The target was large ribosomal subunit protein uL29 from the Parcubacteria group.

Target sequence: METKELKKKSIEELNEILNGKRGELGKFRFDMGFGKNKNIKLGSSLRKDIARILTAINQIKNERN

Starting nanobody, numbered sequentially along the chain: QLQLVESGGGLVQAGGSLRLSCTASGSTDQMGWFRQGPGKEREFVAVIQVKSGYTYYVDSVKGRFTISRDNAKNTLYLQMNSLKSEDTAVYYCAALSVYRGRTSGYWGKGTRVTVSS

Structure prediction before any mutation:
């Protein structure tokens, strides 16, 4: 899914999604630390999602100037 | 060795509130709560990232439980509102600490919460 679909959302919606992804990454790390989850690809996927959301937010802010 | 000391467990009626505390003896990167109900496996409840403050909750407690932390006191809290009988469990404080690239996990001894109907 491309950054362009994310840019159709409001900054408020994007921040809500971002906060959710950051929370999920925290739980993933917590599970990994106690041996409850061995799916290391989930961590990479979450980090990629976070980066795409931040890129979308930044692009929206630049377009408002 | 990192030590975790819980308090605040007890007996409370359904619909009531209770606040759990957990003090860590040293630096932590993440802190959270697990619980173990009668005859069940220990399950995740909530976690907070120490630096950023981001939180995550299991669906069954969203909107009723709030995890928070007092950085100055190195103390983790779990505010439990609208308690249900299914919340009856031993609640364990848990923490992750990263030292020189190594992640170590620590458990508290647990504090018992009993919700009566």
């Amino acid at each position: 899914m491309e950054t362009k679909e994310l840019k159709k959302k409001s900054i408020e919606e994007l921040n809500e999604i971002l906060n959710g992804k950051r929370g999920e990454l925290g739980k993933f790390r917590f599970d990994m630390g106690f041996g409850k989850n061995k799916n290391i690809k989930l961590g990479s996927s979450l980090r990629k999602d976070i980066a795409r959301i931040l890129t979308a937010i930044n692009q929206i802010k630049n377009e408002r100037n | 060795q990192l030590q975790l000391v819980e308090s605040g467990g007890g007996l409370v009626q359904a619909g009531g509130s209770l606040r759990l505390s957990c003090t860590a003896s040293g630096s932590t990167d993440q802190m959270g709560w697990f619980r173990q109900g009668p005859g069940k496996e220990r399950e995740f409840v909530a976690v907070i990232q120490v630096k950023s403050g981001y939180t995550y909750y299991v669906d069954s407690v969203k909107g009723r439980f709030t995890i928070s932390r007092d950085n100055a006191k190195n103390t983790l809290y779990l505010q439990m509102n609208s308690l249900k009988s299914e919340d009856t469990a031993v609640y364990y404080c848990a923490a992750l600490s990263v030292y020189r690239g190594r992640t170590s996990g620590y458990w508290g001894k647990g504090t018992r919460v009993t919700v009566s109907s």

The structures and binding effects described here, however plausible, were computed rather than measured.

## Design 1: G32W

G32W: probably a far worse binder than the starting design, by prediction. Binder Gly32 had only grazed target Phe30, and with tryptophan in its place the nanobody could not be placed on the target with confidence. The missing side chain of glycine may have left room for the target's ring, room that an indole would fill. The starting design remained the parent.

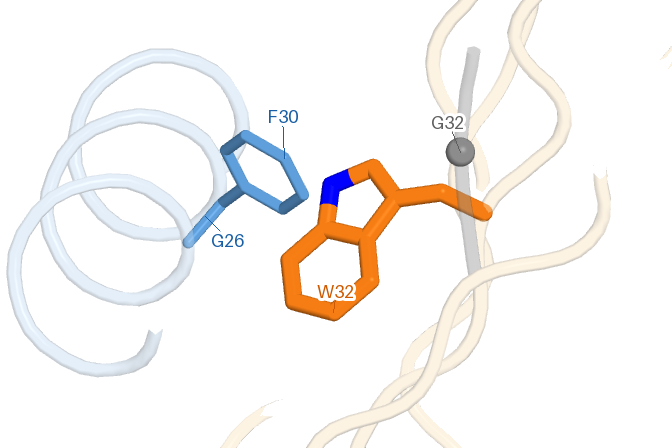
The G32W replacement, with the old residue in gray, the new one in orange, and target Gly26 and Phe30 in blue. Throughout, dashed lines are the polar contacts of just the one model drawn; the discussion ignores those that don't recur across predictions.

## Design 2: Y56F

The Y56F replacement was predicted to leave affinity for the target about where the parent had it. Binder Tyr56 lay against Gly23, Glu24 and Lys27 on the target helix, and phenylalanine covered the same residues. The ring, rather than its hydroxyl, therefore seemed to be the useful part. Tyr56 was retained.

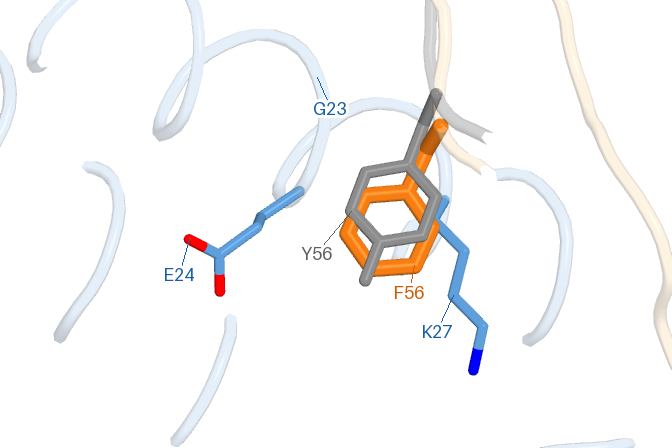
The Y56F replacement beside target Gly23, Glu24 and Lys27.

## Design 3: G105A

For the binder carrying G105A, the modelled association with the target was favored over that of the parent. Binder Gly105 had scarcely reached target Phe34, whereas alanine rested against it. The added methyl group probably gave the aromatic side chain a better nonpolar surface to lie on, enough to outweigh a lost contact between binder Ala94 and target Phe30. This design became the parent.

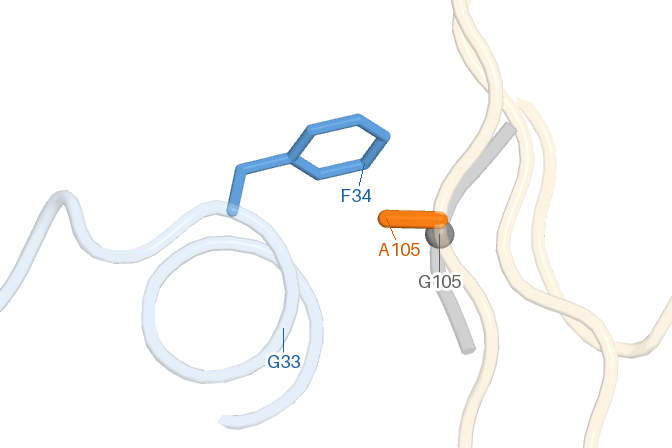
The G105A replacement beside target Gly33 and Phe34.

## Design 4: A105P

With A105P in place, the design was expected to roughly match the parent as a binder of the target. Proline met target Phe34 as alanine had, and no contacts changed elsewhere. Both residues are compact and nonpolar, which appeared to be what this position needed, and the backbone restriction of proline brought no evident benefit or cost. The parent kept Ala105.

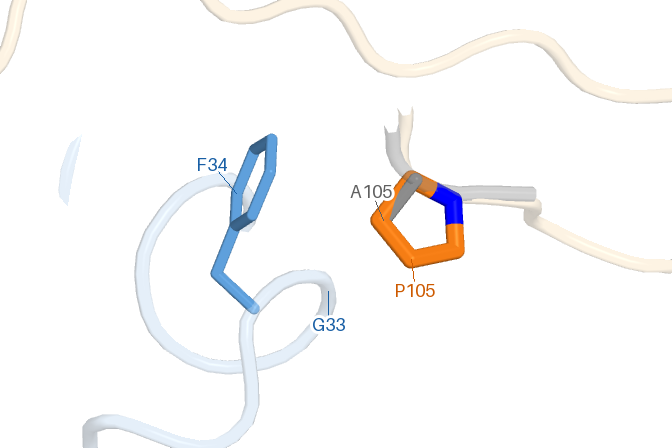
The A105P replacement with target Gly33 and Phe34.

## Design 5: S52G

When S52G was made, predicted binding to the target improved over the parent. Neither serine nor glycine at binder position 52 held a lasting contact with the target, and the only change elsewhere was that binder Phe34 lost its contact with target Lys36. The contacts did not explain the gain. One possibility was that glycine let this loop adopt a backbone shape less accessible to residues with a side chain. Gly52 was carried forward alongside Ala105.

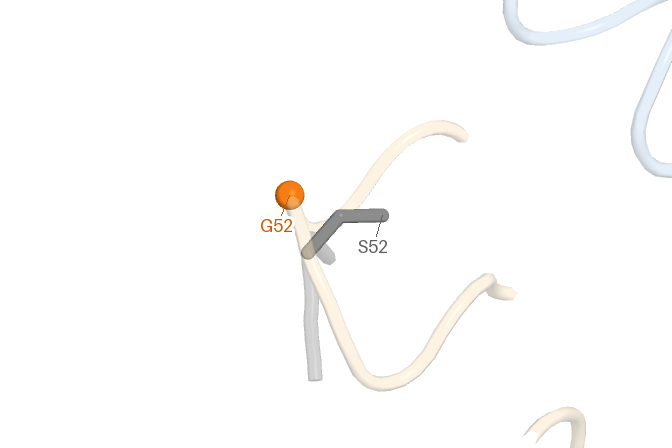
The S52G replacement, with no target residue near enough to be drawn.

## Design 6: Y56R

Y56R: computed to be a much poorer binder than the parent. The binder's tyrosine had covered target Gly23, Glu24 and Lys27, but the arginine variant gave no reliable bound arrangement. Although arginine could in principle pair with target Glu24, it would also bring positive charge near target Lys27. Since phenylalanine had been tolerated, the likely causes were the loss of a flat ring against the helix, the new charge, or both. The replacement was dropped.

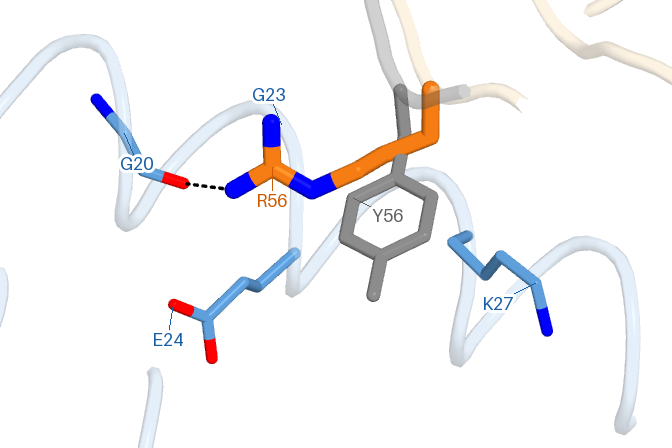
The Y56R replacement with target Gly20, Gly23, Glu24 and Lys27.

## Design 7: A105Y

The A105Y replacement severely compromised predicted affinity relative to the parent. Tyrosine reached target Gly33 as well as Phe34, but binder Leu96 lost contact with those same residues. Binder Gln30 also gave up its hydrogen bond to the backbone of target Phe30. In exchange, binder Gln30 touched target Gly26, binder Gln49 hydrogen-bonded to the backbone of target Arg22, and binder Ala94 regained target Phe30.

The large ring seemed to have displaced its neighbor and shifted the interface, where alanine and proline had fitted without such crowding. The new contacts evidently did not compensate, and Ala105 stayed.

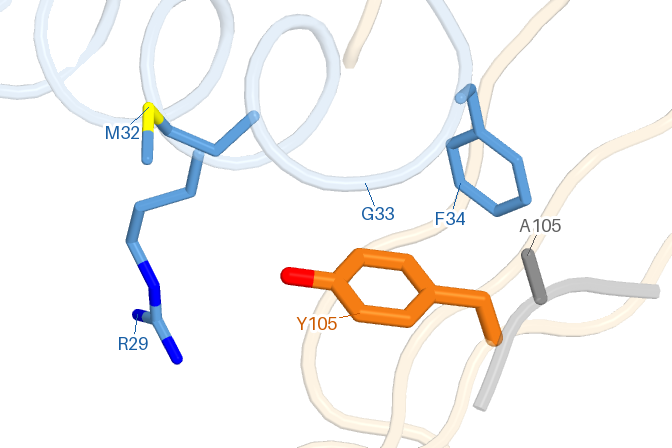
The A105Y replacement among target Arg29, Met32, Gly33 and Phe34.

## Design 8: S97A

For the binder carrying S97A, the computed association with the target was on par with that of the parent. Binder residue 97 made no persistent target contact as either serine or alanine, despite following the interface residue Leu96 in the chain. Its hydroxyl appeared to matter little, and the parent was unchanged.

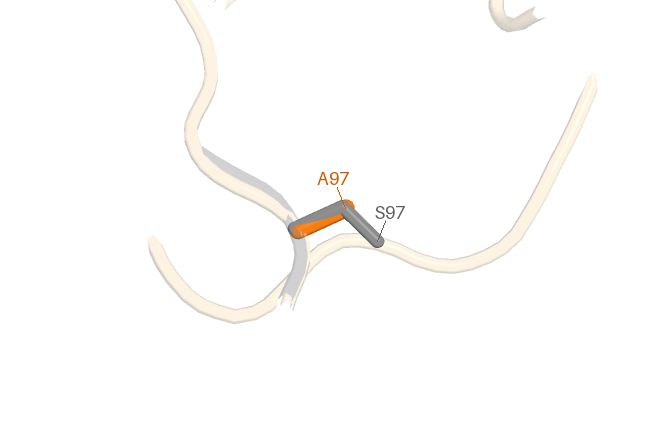
The S97A replacement, with no target residue close enough to appear.

## Design 9: G32A

With G32A in place, the parent was expected to be by far the better binder of the target. Alanine pressed against target Phe30, which glycine had only brushed. Around it, binder Phe44 lost contact with target Phe30, and binder Gln30 lost its hydrogen bond to that residue's backbone while gaining one to target Arg29. Target Gly26 now met binder Gln30 and Val47 instead of Gln49.

Even a methyl group was apparently enough to unsettle target Phe30 in its pocket. The same glycine-to-alanine change had helped at binder position 105, so its value probably depended on whether the space was free or already needed by the target. Gly32 was kept.

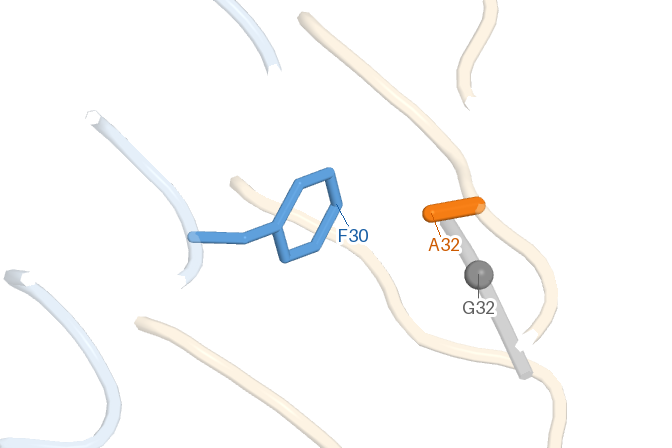
The G32A replacement beside target Phe30.

## Design 10: Y54T

When Y54T was made, modelled binding stayed close to that of the parent. Binder Tyr54 had leaned on target Asn19 and Arg22 and hydrogen-bonded to the arginine, whereas threonine kept only the packing against Arg22. Elsewhere, binder Phe34 regained target Lys36 and binder Ala94 regained target Phe30. Binder Gln30 lost its hydrogen bond to the backbone of target Phe30, and binder Gln49 left target Gly26.

Either these changes offset one another or the tyrosine's extra interactions were worth little. The parent retained Tyr54.

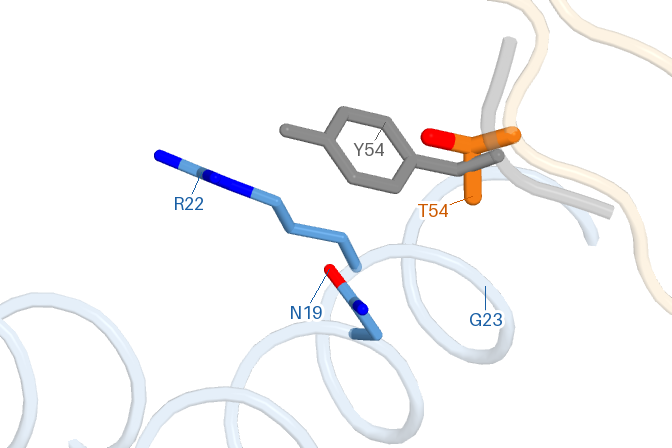
The Y54T replacement with target Asn19, Arg22 and Gly23.

## Design 11: T55P

T55P: predicted to be a worse binder than the parent. Threonine and proline alike made only glancing contact with target Gly23, so the contacts offered no explanation. Proline removes a backbone hydrogen-bond donor and restricts the chain, which may have strained the segment that presents binder Tyr54 and Tyr56. The replacement was not kept.

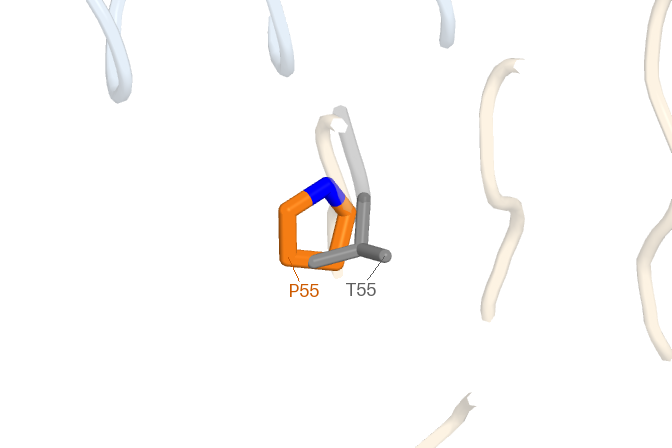
The T55P replacement, with no target residue within drawing range.

## Design 12: L96V

The L96V replacement boosted predicted affinity above that of the parent. Valine contacted target Phe30, Gly33 and Phe34, just as leucine had, and the differences lay around it. Binder Ala94 met target Phe30, binder Phe34 met target Lys36, and binder Gln30 settled against target Arg29. Gln30 also lost its hydrogen bonds to the backbone of target Gly26 and Phe30, while binder Gln49 parted from target Gly26.

The shorter, branched side chain may have let the target's aromatic patch sit more snugly against the nanobody, a fit apparently worth more than the lost hydrogen bonds. Val96 joined Gly52 and Ala105 in the new parent.

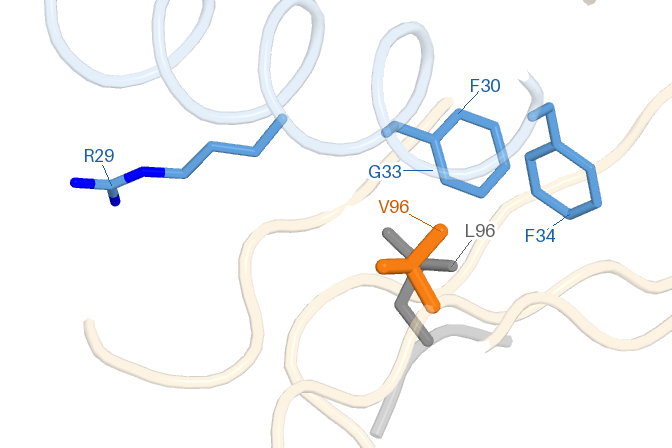
The L96V replacement among target Arg29, Phe30, Gly33 and Phe34.

## Design 13: G52A

For the binder carrying G52A, the predicted association with the target was disfavored relative to the parent. Binder position 52 again had no stable target contact. Binder Gln49 returned to target Gly26 and binder Gln30 left target Arg29, shifts that did not clearly account for the result. Glycine had now done better than both serine and alanine, consistent with a loop that preferred no side chain here. Gly52 stayed.

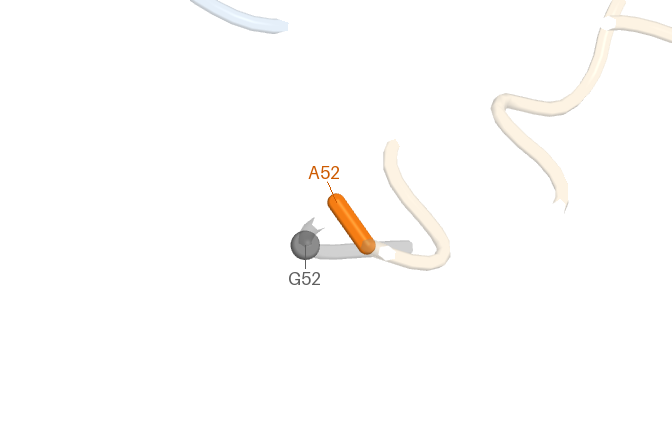
The G52A replacement, with no target residue near enough to be shown.

## Design 14: A105R

With A105R in place, the design was expected to fall far behind the parent as a binder of the target. Arginine preserved the contact with target Phe34 and added a hydrogen bond to the backbone of target Gly33. Binder Gln49 gained target Gly26, but binder Gln30 lost target Arg29 and binder Phe34 lost target Lys36.

Like tyrosine, arginine was probably too large for this site, and its charge may also have been unwelcome on a target rich in lysine and arginine. The parent kept Ala105.

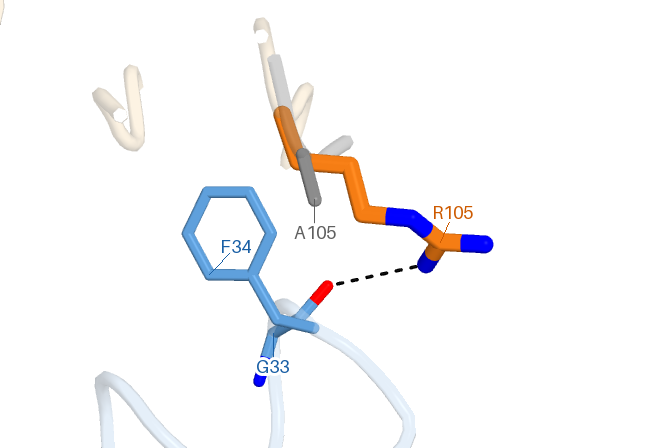
The A105R replacement beside target Gly33 and Phe34.

## Design 15: Y54R

When Y54R was made, computed binding was weaker than that of the parent. Binder Tyr54 had both packed against target Arg22 and hydrogen-bonded to it. The new arginine hydrogen-bonded to target Asn19 instead and touched target Arg22 and Gly23, which placed its positive charge close to that of Arg22. Elsewhere, target Gly33 traded its contact with binder Val96 for one with Ala105.

Threonine had given up the ring and the hydrogen bond to target Arg22 at little cost, though in an earlier parent, so charge repulsion was the likelier cause. Tyr54 was retained.

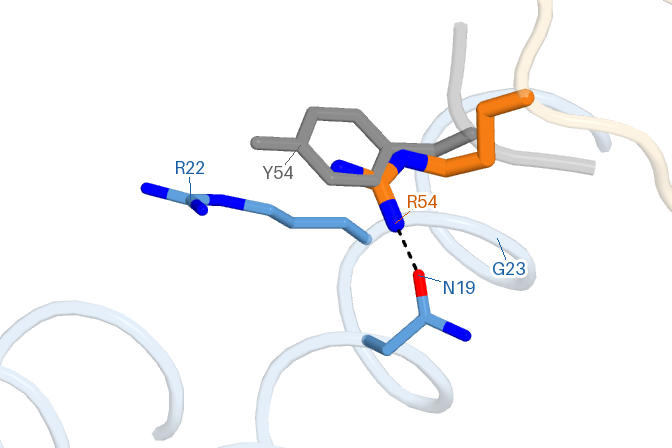
The Y54R replacement with target Asn19, Arg22 and Gly23.

## Design 16: G32F

G32F: expected to be a far weaker binder than the parent. Where binder Gly32 had lightly touched target Phe30, phenylalanine left the complex without a trustworthy arrangement from which to read contacts. Together with the tryptophan and alanine results, this suggested that position 32 served the interface by leaving space open. The replacement was discarded.

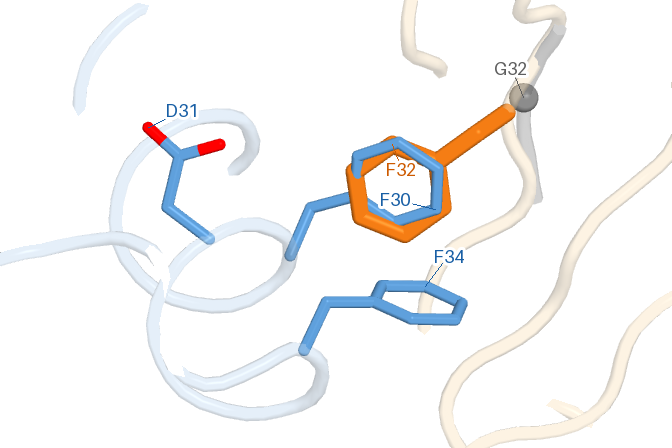
The G32F variant laid onto the parent's pose, with target Phe30, Asp31 and Phe34.

## The resulting nanobody

The best design overall carried S52G, L96V and G105A: QLQLVESGGGLVQAGGSLRLSCTASGSTDQMGWFRQGPGKEREFVAVIQVKGGYTYYVDSVKGRFTISRDNAKNTLYLQMNSLKSEDTAVYYCAAVSVYRGRTSAYWGKGTRVTVSS

It was predicted to bind far better than the starting nanobody, although its modelled interface was only moderately confident.

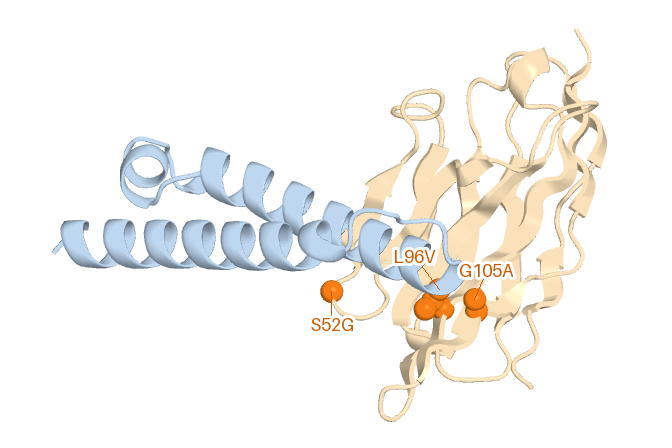
The whole final complex, with the target in pale blue, the binder in pale orange, and the S52G, L96V and G105A replacements as orange spheres.

## What the predictions favored

The predictions favored a binder that cradled target Phe30 and Phe34 in a closely fitted nonpolar surface. Binder Phe34, Ala94 and Val96 met both of these residues. Binder Phe44 and Val47 covered target Lys27 and Phe30, binder Gln30 lay against target Arg29 and Phe30, and binder Ala105 and Trp107 flanked target Phe34. Of these binder positions only 96 and 105 were varied, so the roles of the rest were inferred from contacts alone.

Around this patch, small binder residues did best: glycine at 32, valine rather than leucine at 96, and a compact nonpolar residue, alanine or proline, at 105. Farther along the target helix, binder position 56 favored an aromatic ring, with or without a hydroxyl, over target Gly23, Glu24 and Lys27. Binder position 54 accepted tyrosine or threonine beside target Arg22, and position 52 favored glycine despite having no steady contact with the target.

The predictions argued against adding a side chain at binder position 32, bulk at 105, arginine at 54 or 56, and proline at 55. An extra contact or hydrogen bond was a poor guide by itself, and appeared to matter less than preserving the fit around the target's phenylalanines.